The target was a putative type III secretion system chaperone from Ichthyocystis, possibly just one domain of it.

Target sequence: MDDVVVQWFEEEKRQLDELSASVELTDDAVEVLYSIALNFWENKQFQKAADTYALVFMARPHNPKYLDAMARCRYDMGDYEKAVVLYSYAGTSGGDPATFLLRAAQCYLMMGHVDRAYSMIKYVVEGAKVDPSFVPKDVLPQAIAILKLLDVEREKLLSAKNKSSSAGIKKDRKK

Starting nanobody, numbered sequentially along the chain: DVQLVESGGGLVQPGGSLRLSCAASESISGIPFMAWYRQGPGEQRELVAVINIFGGTEYADSVKGRFTISRDNAKNMVYLLMSNLRPEDTAVYYCNRWRFGPWGQGTQVTVSS

A model of the two together, with the target as the first chain:
Amino acid sequence: MDDVVVQWFEEEKRQLDELSASVELTDDAVEVLYSIALNFWENKQFQKAADTYALVFMARPHNPKYLDAMARCRYDMGDYEKAVVLYSYAGTSGGDPATFLLRAAQCYLMMGHVDRAYSMIKYVVEGAKVDPSFVPKDVLPQAIAILKLLDVEREKLLSAKNKSSSAGIKKDRKK
Amino acid sequence: DVQLVESGGGLVQPGGSLRLSCAASESISGIPFMAWYRQGPGEQRELVAVINIFGGTEYADSVKGRFTISRDNAKNMVYLLMSNLRPEDTAVYYCNRWRFGPWGQGTQVTVSS
Repeated sequence: MDDVVVQWFEEEKRQLDELSASVELTDDAVEVLYSIALNFWENKQFQKAADTYALVFMARPHNPKYLDAMARCRYDMGDYEKAVVLYSYAGTSGGDPATFLLRAAQCYLMMGHVDRAYSMIKYVVEGAKVDPSFVPKDVLPQAIAILKLLDVEREKLLSAKNKSSSAGIKKDRKK
Repeated sequence: DVQLVESGGGLVQPGGSLRLSCAASESISGIPFMAWYRQGPGEQRELVAVINIFGGTEYADSVKGRFTISRDNAKNMVYLLMSNLRPEDTAVYYCNRWRFGPWGQGTQVTVSS
């Protein structure tokens, strides 16, 4: 993960936490800004949406709904590195961490980071085995389906590697 | 399948500090969330702090500004630095993969004047 992006996000949050003690935006005013940003996003004006979501974030930096919206906007702009950070922070801020991890895994897949995507999806599936309420009903089948696809892709890659290397490679049963 | 063992608890005076440690049996570098919980006498277990894979943190209101969660993926360790301790922080502290069981034995922290 890009440490520069994480450092940028953490510094923005810290400064906003200090400033928000003096800012008097009501929840309703923030929802209006959110609606404006969402309208830009729906009309595919992604830079305008991102700029407006920045104002929403400045007003409510810990709200998982707003972090999710920002992440989706970054995803649609192709900025998967920022999207995965925003989804992960949305998960720590409460709400539905399983859904946010699913979306973060999709960001990793778009970046070609299959092992990182696998780790996040596996966490969601294992979490559901321990606590079924951790994962919403509509998320669990998607997570299982993605995990199965990633297992298949890993098996294909292992098979291709074995054919190309053909030397007496030590057997490894891990997938 | 990851085993988590808590340590570092003890008896401390109000205003004192402790650092709790959580040793993992396997790599935690791919685990999206790690958390500390606590359970006081006769109380329900409560979330104290959570840390994501990028180092982002959230804290219970009762401990904000006094407690710091951190993770060291290279050492497979999670820490809770507790400062300015109060009698109401007395509890058994547990480390876990946020919202998961099974729970370990925890480590006892006692703040007594």

All structures here were computed, and the effect of each substitution was inferred from a prediction of the interface, not measured.

The first variant, I53->F, reduced predicted binding. In the binder's CDR2, I53 had only grazed the target's M120, whereas the phenylalanine lay against the target's R116. An aromatic ring can pair well with arginine, so the contacts alone did not explain the loss. The substitution was dropped.

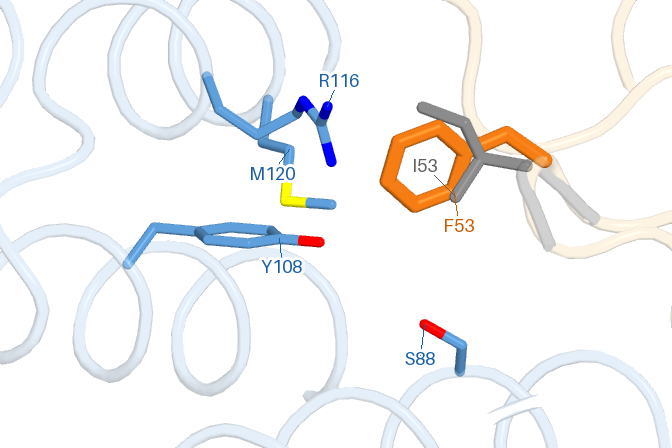
I53->F near the target's R116 and M120, with the old side chain in gray, the new one in orange and target residues in blue. In every panel, a dashed line is a polar contact in that particular model; the description keeps to bonds found in a majority of the models.

R99->P was expected to make a much weaker binder. The CDR3 arginine had rested against the target's P97 and F134, but with proline the complex could not be modelled reliably. Proline has little reach, lacks a backbone NH and restricts the shape of a loop, any of which may have mattered.

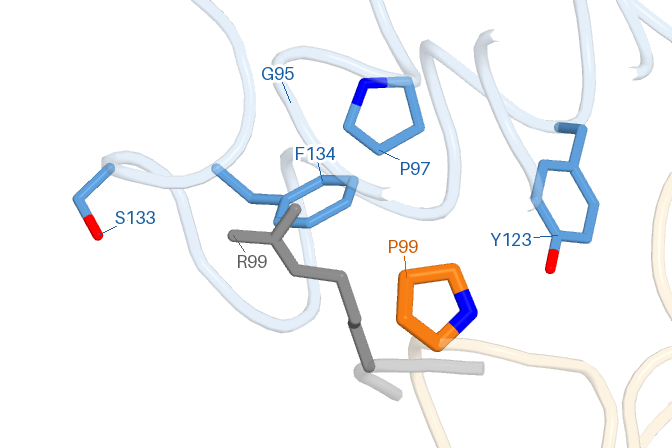
R99->P, shown with the target's P97, Y123 and F134.

V50->Y/F54->A/G56->L/F100->S brought a large predicted loss. No dependable binding arrangement emerged. The binder's V50 and G56 had made only light contact, but F54 had covered the target's V6, V84, V85 and S88, and F100 had met the target's Y123, E126, G127 and V130. Removing those rings plausibly cost nonpolar contact in both CDR2 and CDR3, though the simultaneous changes could not be separated.

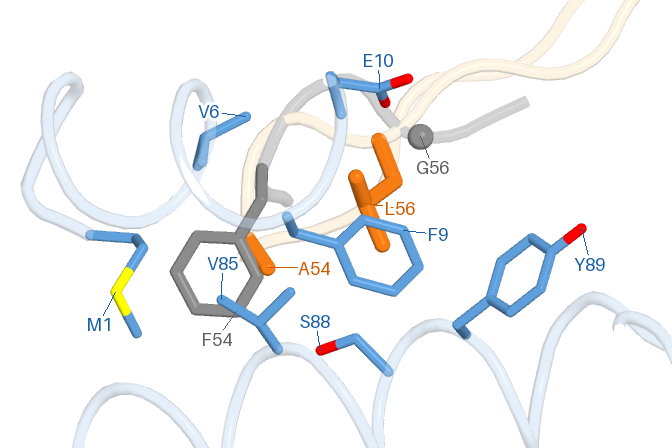
F54->A and G56->L, with the target's V6, V85, S88 and Y89.

With F54->L alone, predicted binding was sharply reduced. The binder's placement again became uncertain. Leucine is hydrophobic too, so nonpolar character was apparently not enough for the target's valine-rich patch of V6, V84 and V85. The size or flat shape of the phenylalanine ring seemed to matter.

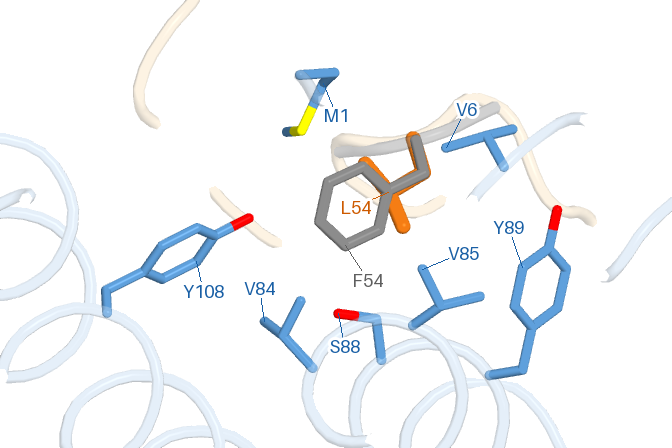
F54->L beside the target's V6, V84, V85 and S88.

V50->G also gave a large predicted loss. The binder's valine had merely brushed the target's T92, which hardly explained why the glycine variant had no trustworthy fit. Valine suits a beta strand and glycine adds flexibility, so this position may have helped support CDR2. The starting sequence remained the working design.

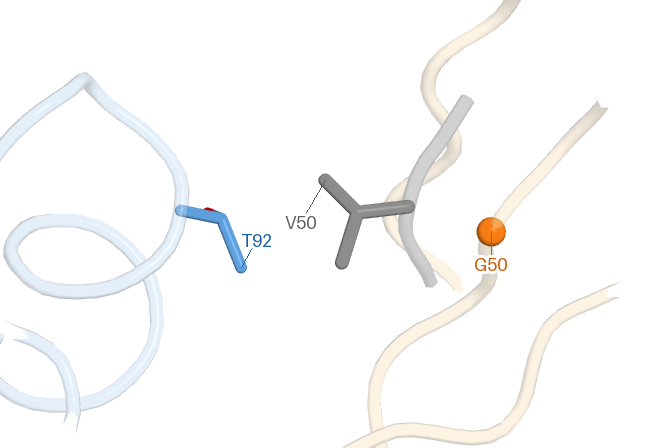
V50->G and the target's T92.

V50->I/G55->S/E58->S/F100->L was expected to be a weaker binder. The binder's I50 and S55 made no consistent contact. Its S58 hydrogen-bonded to the backbone of the target's T92, but gave up the glutamate's bond to the target's H62 and contact with S93. In CDR3, L100 kept the target's Y123 and G127 while losing E126 and V130.

Nearby, the binder's W98 reached the target's F134, and its R99 exchanged contact with the target's P97 for a salt bridge to D131. These new interactions apparently did not compensate, and the variant was set aside.

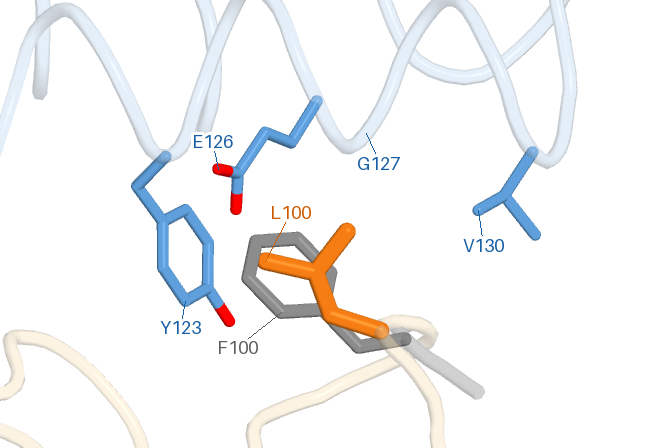
F100->L with the target's Y123, E126, G127 and V130, the old binder overlaid on the new pose.

G30->D/F33->Y/G56->F/G101->R improved predicted binding. In CDR1, D30 formed a salt bridge with the target's R116, where glycine had offered no charge. The binder's Y33 kept the target's T92, P97, L101 and Y123, lost G91 and added a backbone hydrogen bond to Y123. In CDR2, a glycine that had skimmed the target's Y89 and T92 became a ring lying against F9, V85, S88, Y89 and T92.

The binder's R101 also settled against the target's V130, and its I53 reached R116, although its E58 lost the target's S93. Charge pairing and fuller coverage of a largely nonpolar surface were both plausible benefits, but neither was isolated. All four substitutions entered the working design.

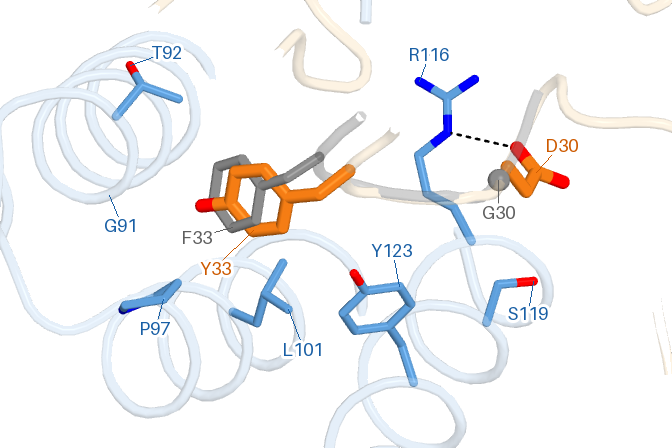
F33->Y and G30->D, with the target's T92, P97, L101, R116 and Y123.

For I31->F/F56->D/R97->L/F100->L, the prediction was a far weaker binder. Its position on the target could not be established. Aspartate at 56 replaced the ring facing the target's F9, V85 and Y89 with a charge that would be costly to bury. That was only one possible cause, since the binder's I31, R97 and F100 had all touched the target's Y123, I31 only faintly.

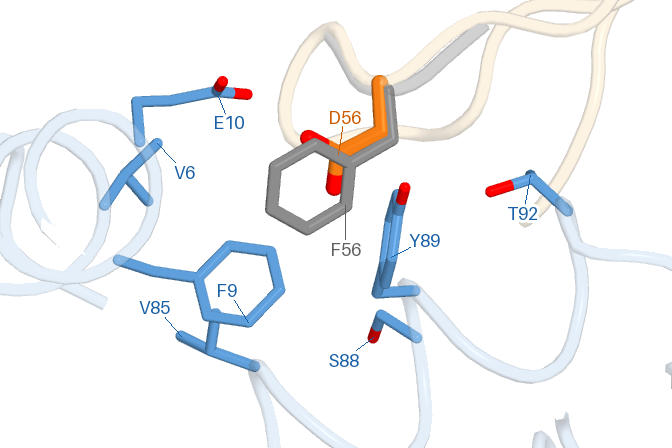
F56->D near the target's F9, V85 and Y89, with the variant overlaid on the earlier design's pose.

Y33->D by itself greatly reduced predicted binding. The tyrosine had fitted against the target's T92, P97, L101 and Y123, while aspartate scarcely reached L101 and Y123 and lacked the backbone hydrogen bond. The binder's N52 also lost its bond to the backbone of the target's S88, and its W98 lost the target's P97. A short, charged side chain seemed poorly suited to this nonpolar site, where the ring may also have steadied neighboring loops.

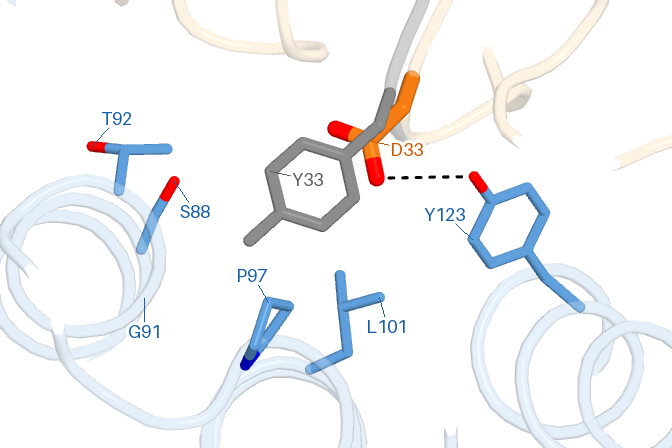
Y33->D among the target's T92, P97, L101 and Y123.

A large predicted loss followed I31->M/Y33->L/R99->Y/R101->H. The binder's M31 was as marginal as the isoleucine had been, and L33 only grazed the target's T92 and P97. Its Y99 kept contact with the target's F134 but lost P97 and the arginine's hydrogen bond to the F134 backbone. The binder's H101 no longer held the target's V130, and its F56 lost S88. The result was consistent with a need for a ring at 33, without isolating it.

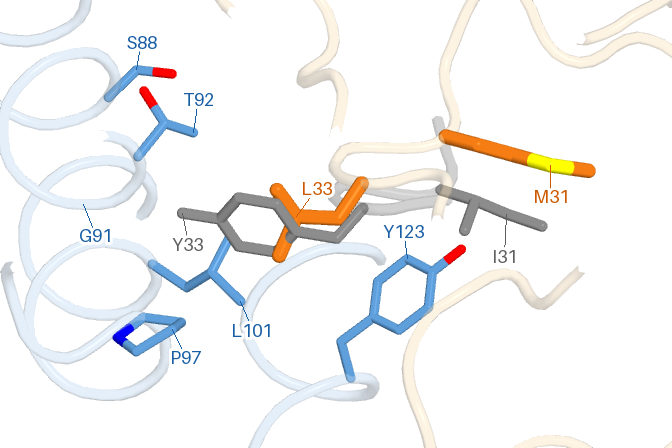
Y33->L and I31->M, with the target's T92, P97, L101 and Y123.

D30->V/F56->I/T57->Y/R97->I was expected to bind far more weakly. The binder's V30 could not form the salt bridge to the target's R116, and I56 retained only the target's F9 and Y89. Its Y57 made glancing contacts, while I97 still touched the target's Y123.

CDR1 appeared to shift as well. Y33 gained the target's G91 and a bond to the S88 backbone but left Y123, and the binder's P32 lost the target's M120. The binder's E58 regained its bond to the target's H62, yet the losses apparently outweighed such gains. The working design stayed as it was.

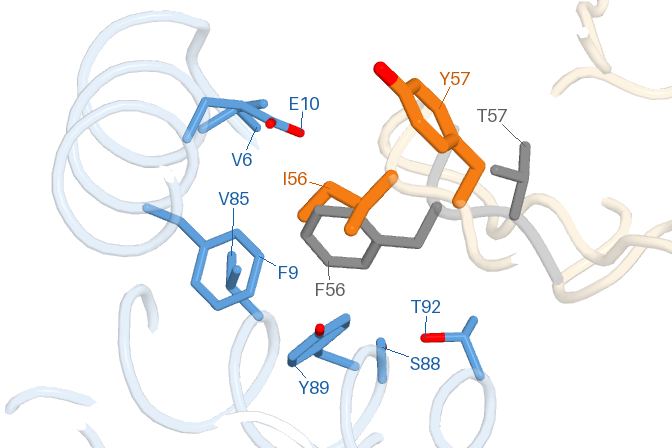
F56->I and T57->Y, with the target's F9, V85, S88, Y89 and T92.

E58->K produced a predicted gain. The binder's glutamate had been in slight contact with the target's T92 and G94, and the lysine just brushed T92, so direct contacts did not account for the improvement. Reversing the charge may have altered longer-range electrostatics. K58 was carried forward.

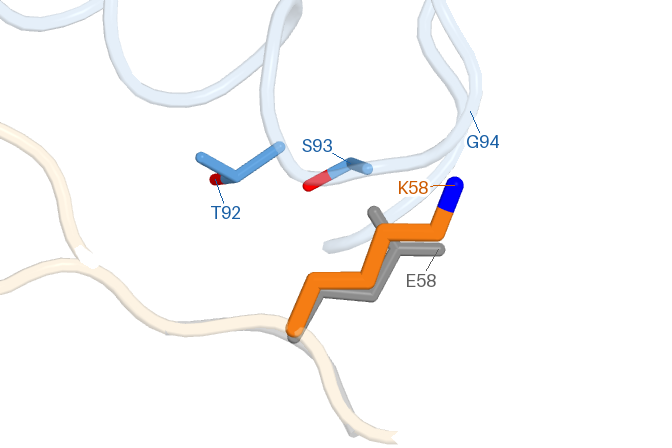
E58->K near the target's T92, S93 and G94.

R99->W was expected to make a stronger binder. In the working design, the arginine had rested only against the target's F134, whereas tryptophan spanned P97, A98, Y123, G127 and F134. Its broad ring system probably filled this nonpolar site better than a slender, charged chain. Elsewhere the binder's I53 gained the target's M120, and its I31 lost Y123. W99 joined the working design.

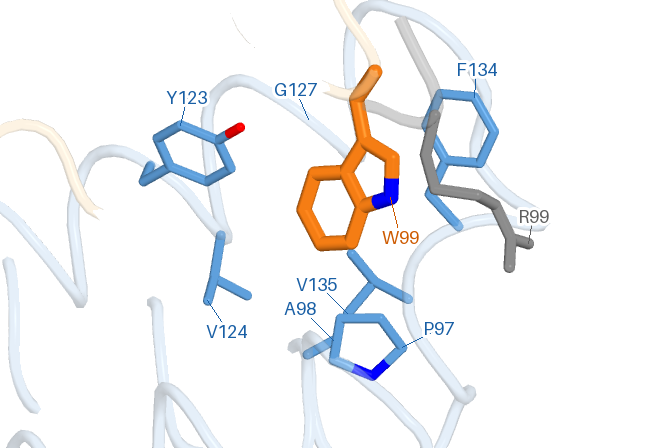
R99->W with the target's P97, A98, Y123, G127 and F134.

I53->V left predicted binding essentially unchanged. The binder's isoleucine had lain against the target's R116 and M120, while the shorter valine only skimmed M120. Those contacts apparently contributed little, and the position seemed to accept a small branched residue more readily than the phenylalanine tried earlier. I53 was retained.

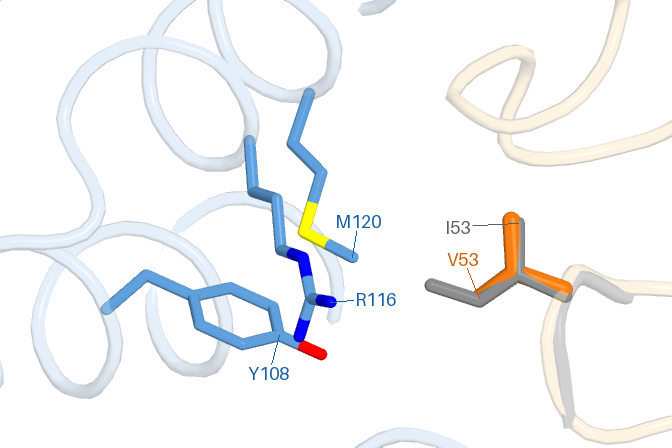
I53->V beside the target's R116 and M120.

With D30->Q, predicted binding was about the same. Glutamine replaced the salt bridge to the target's R116 with a hydrogen bond and side-chain contact to the same residue. A neutral polar partner therefore seemed to serve about as well as a negative charge. The working design kept D30.

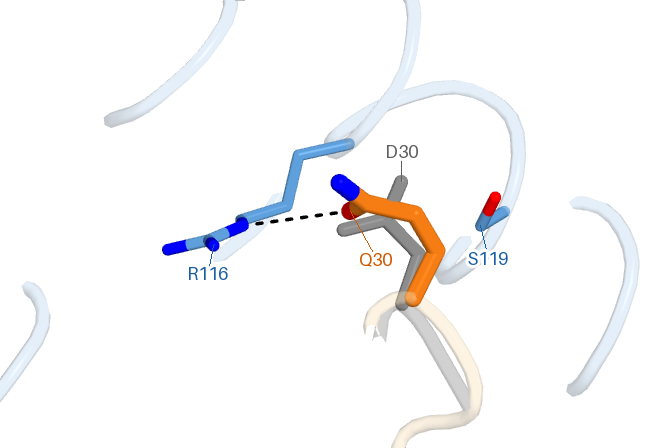
D30->Q with the target's R116 and S119.

Y33->F/W98->E/W99->F/F100->L caused a large predicted loss. The binder's F33 touched the target's T92, P97 and L101 but no longer Y123. Its E98 preserved the backbone hydrogen bond to the target's Y123, which needs no particular side chain, but lost P97. The smaller F99 kept only the target's Y123 and F134, and L100 had just a faint contact with V130. The salt bridge from the binder's R97 to the target's E126 also disappeared. Thinning the aromatic cluster of CDR3 was a likely cause, though no single substitution could be blamed.

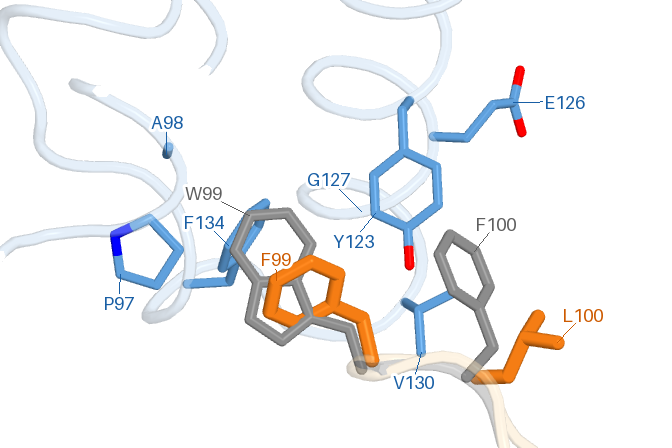
W99->F and F100->L, with the target's P97, Y123, E126, V130 and F134.

Predicted binding was reduced by W99->S. Serine kept the target's F134 but could not reach P97, A98, Y123 or G127. The binder's R97 lost its salt bridge to the target's E126, and its I53 lost M120. Added contacts from the binder's K58 and R101, to the target's T92 and V130 respectively, apparently did not make up for this. The result supported the value of tryptophan's broad surface, and W99 stayed.

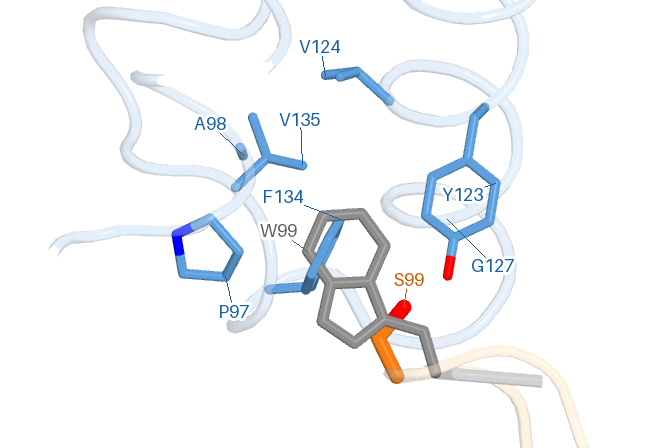
W99->S among the target's P97, A98, Y123, G127 and F134.

P32->T/I53->V/F56->I/F100->Y was predicted to be a much weaker binder. No reliable complex was obtained. Since valine at 53 had been tolerated alone, suspicion fell on the other substitutions or their combination. The binder's P32 had nestled against the target's L101, M120 and Y123 and may have stiffened CDR1. Isoleucine at 56 removed a ring from the target's F9 and Y89, and tyrosine at 100 added a hydroxyl that may not have fitted near the target's E126, G127 and V130.

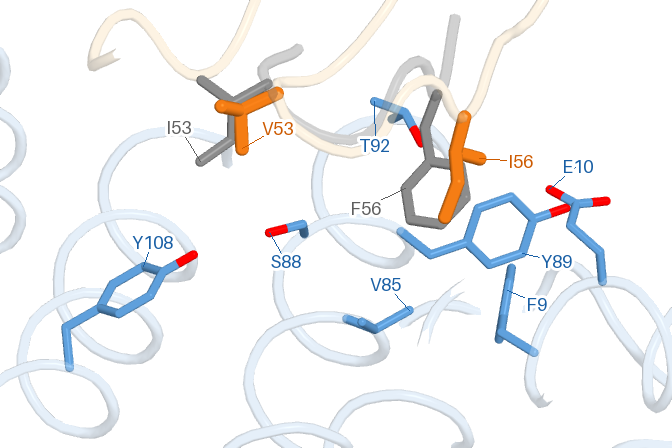
F56->I and I53->V, with the target's F9, V85, S88, Y89 and Y108.

The best design overall therefore carried G30->D/F33->Y/G56->F/E58->K/R99->W/G101->R. It was expected to be a far stronger binder than the starting nanobody, and its interface was modelled with confidence.

Final sequence: DVQLVESGGGLVQPGGSLRLSCAASESISDIPYMAWYRQGPGEQRELVAVINIFGFTKYADSVKGRFTISRDNAKNMVYLLMSNLRPEDTAVYYCNRWWFRPWGQGTQVTVSS

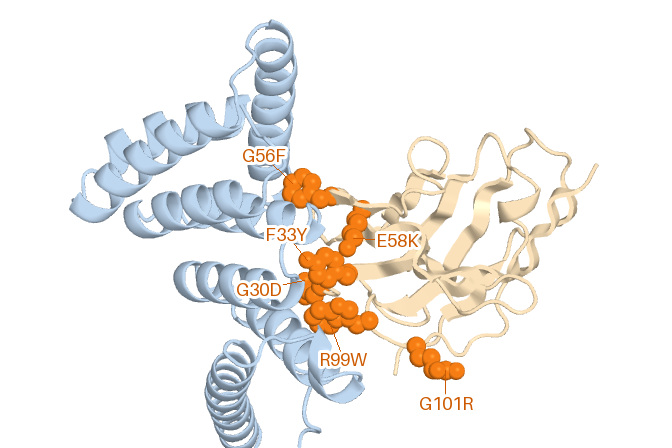
The final complex, with the target in pale blue, the binder in pale orange and the side chains that differ from the start as orange spheres.

Taken together, the predictions favored aromatic side chains spread across the target's largely nonpolar helical surface. In CDR2, F54 covered the target's V6, V84 and V85, and F56 met its F9 and Y89. In CDR1, P32 and Y33 lay against the target's L101 and Y123. In CDR3, W98, W99 and F100 covered the surface from the target's P97 through Y123 to V130 and F134. Single substitutions most directly supported phenylalanine at 54, a ring at 33 and tryptophan at 99. The evidence for P32, F56, W98 and F100 came from contacts and combined changes.

Around this core, the predictions favored aspartate or glutamine at 30 facing the target's R116, isoleucine or valine at 53, and lysine over glutamate at 58. The modelled interface also included the binder's R97 paired with the target's E126, and its N52 bonded to the backbone of the target's S88. The predictions argued against shrinking the core rings or replacing them with acidic residues, and against phenylalanine at 53, proline or serine at 99, and glycine at 50, even though valine there hardly touched the target.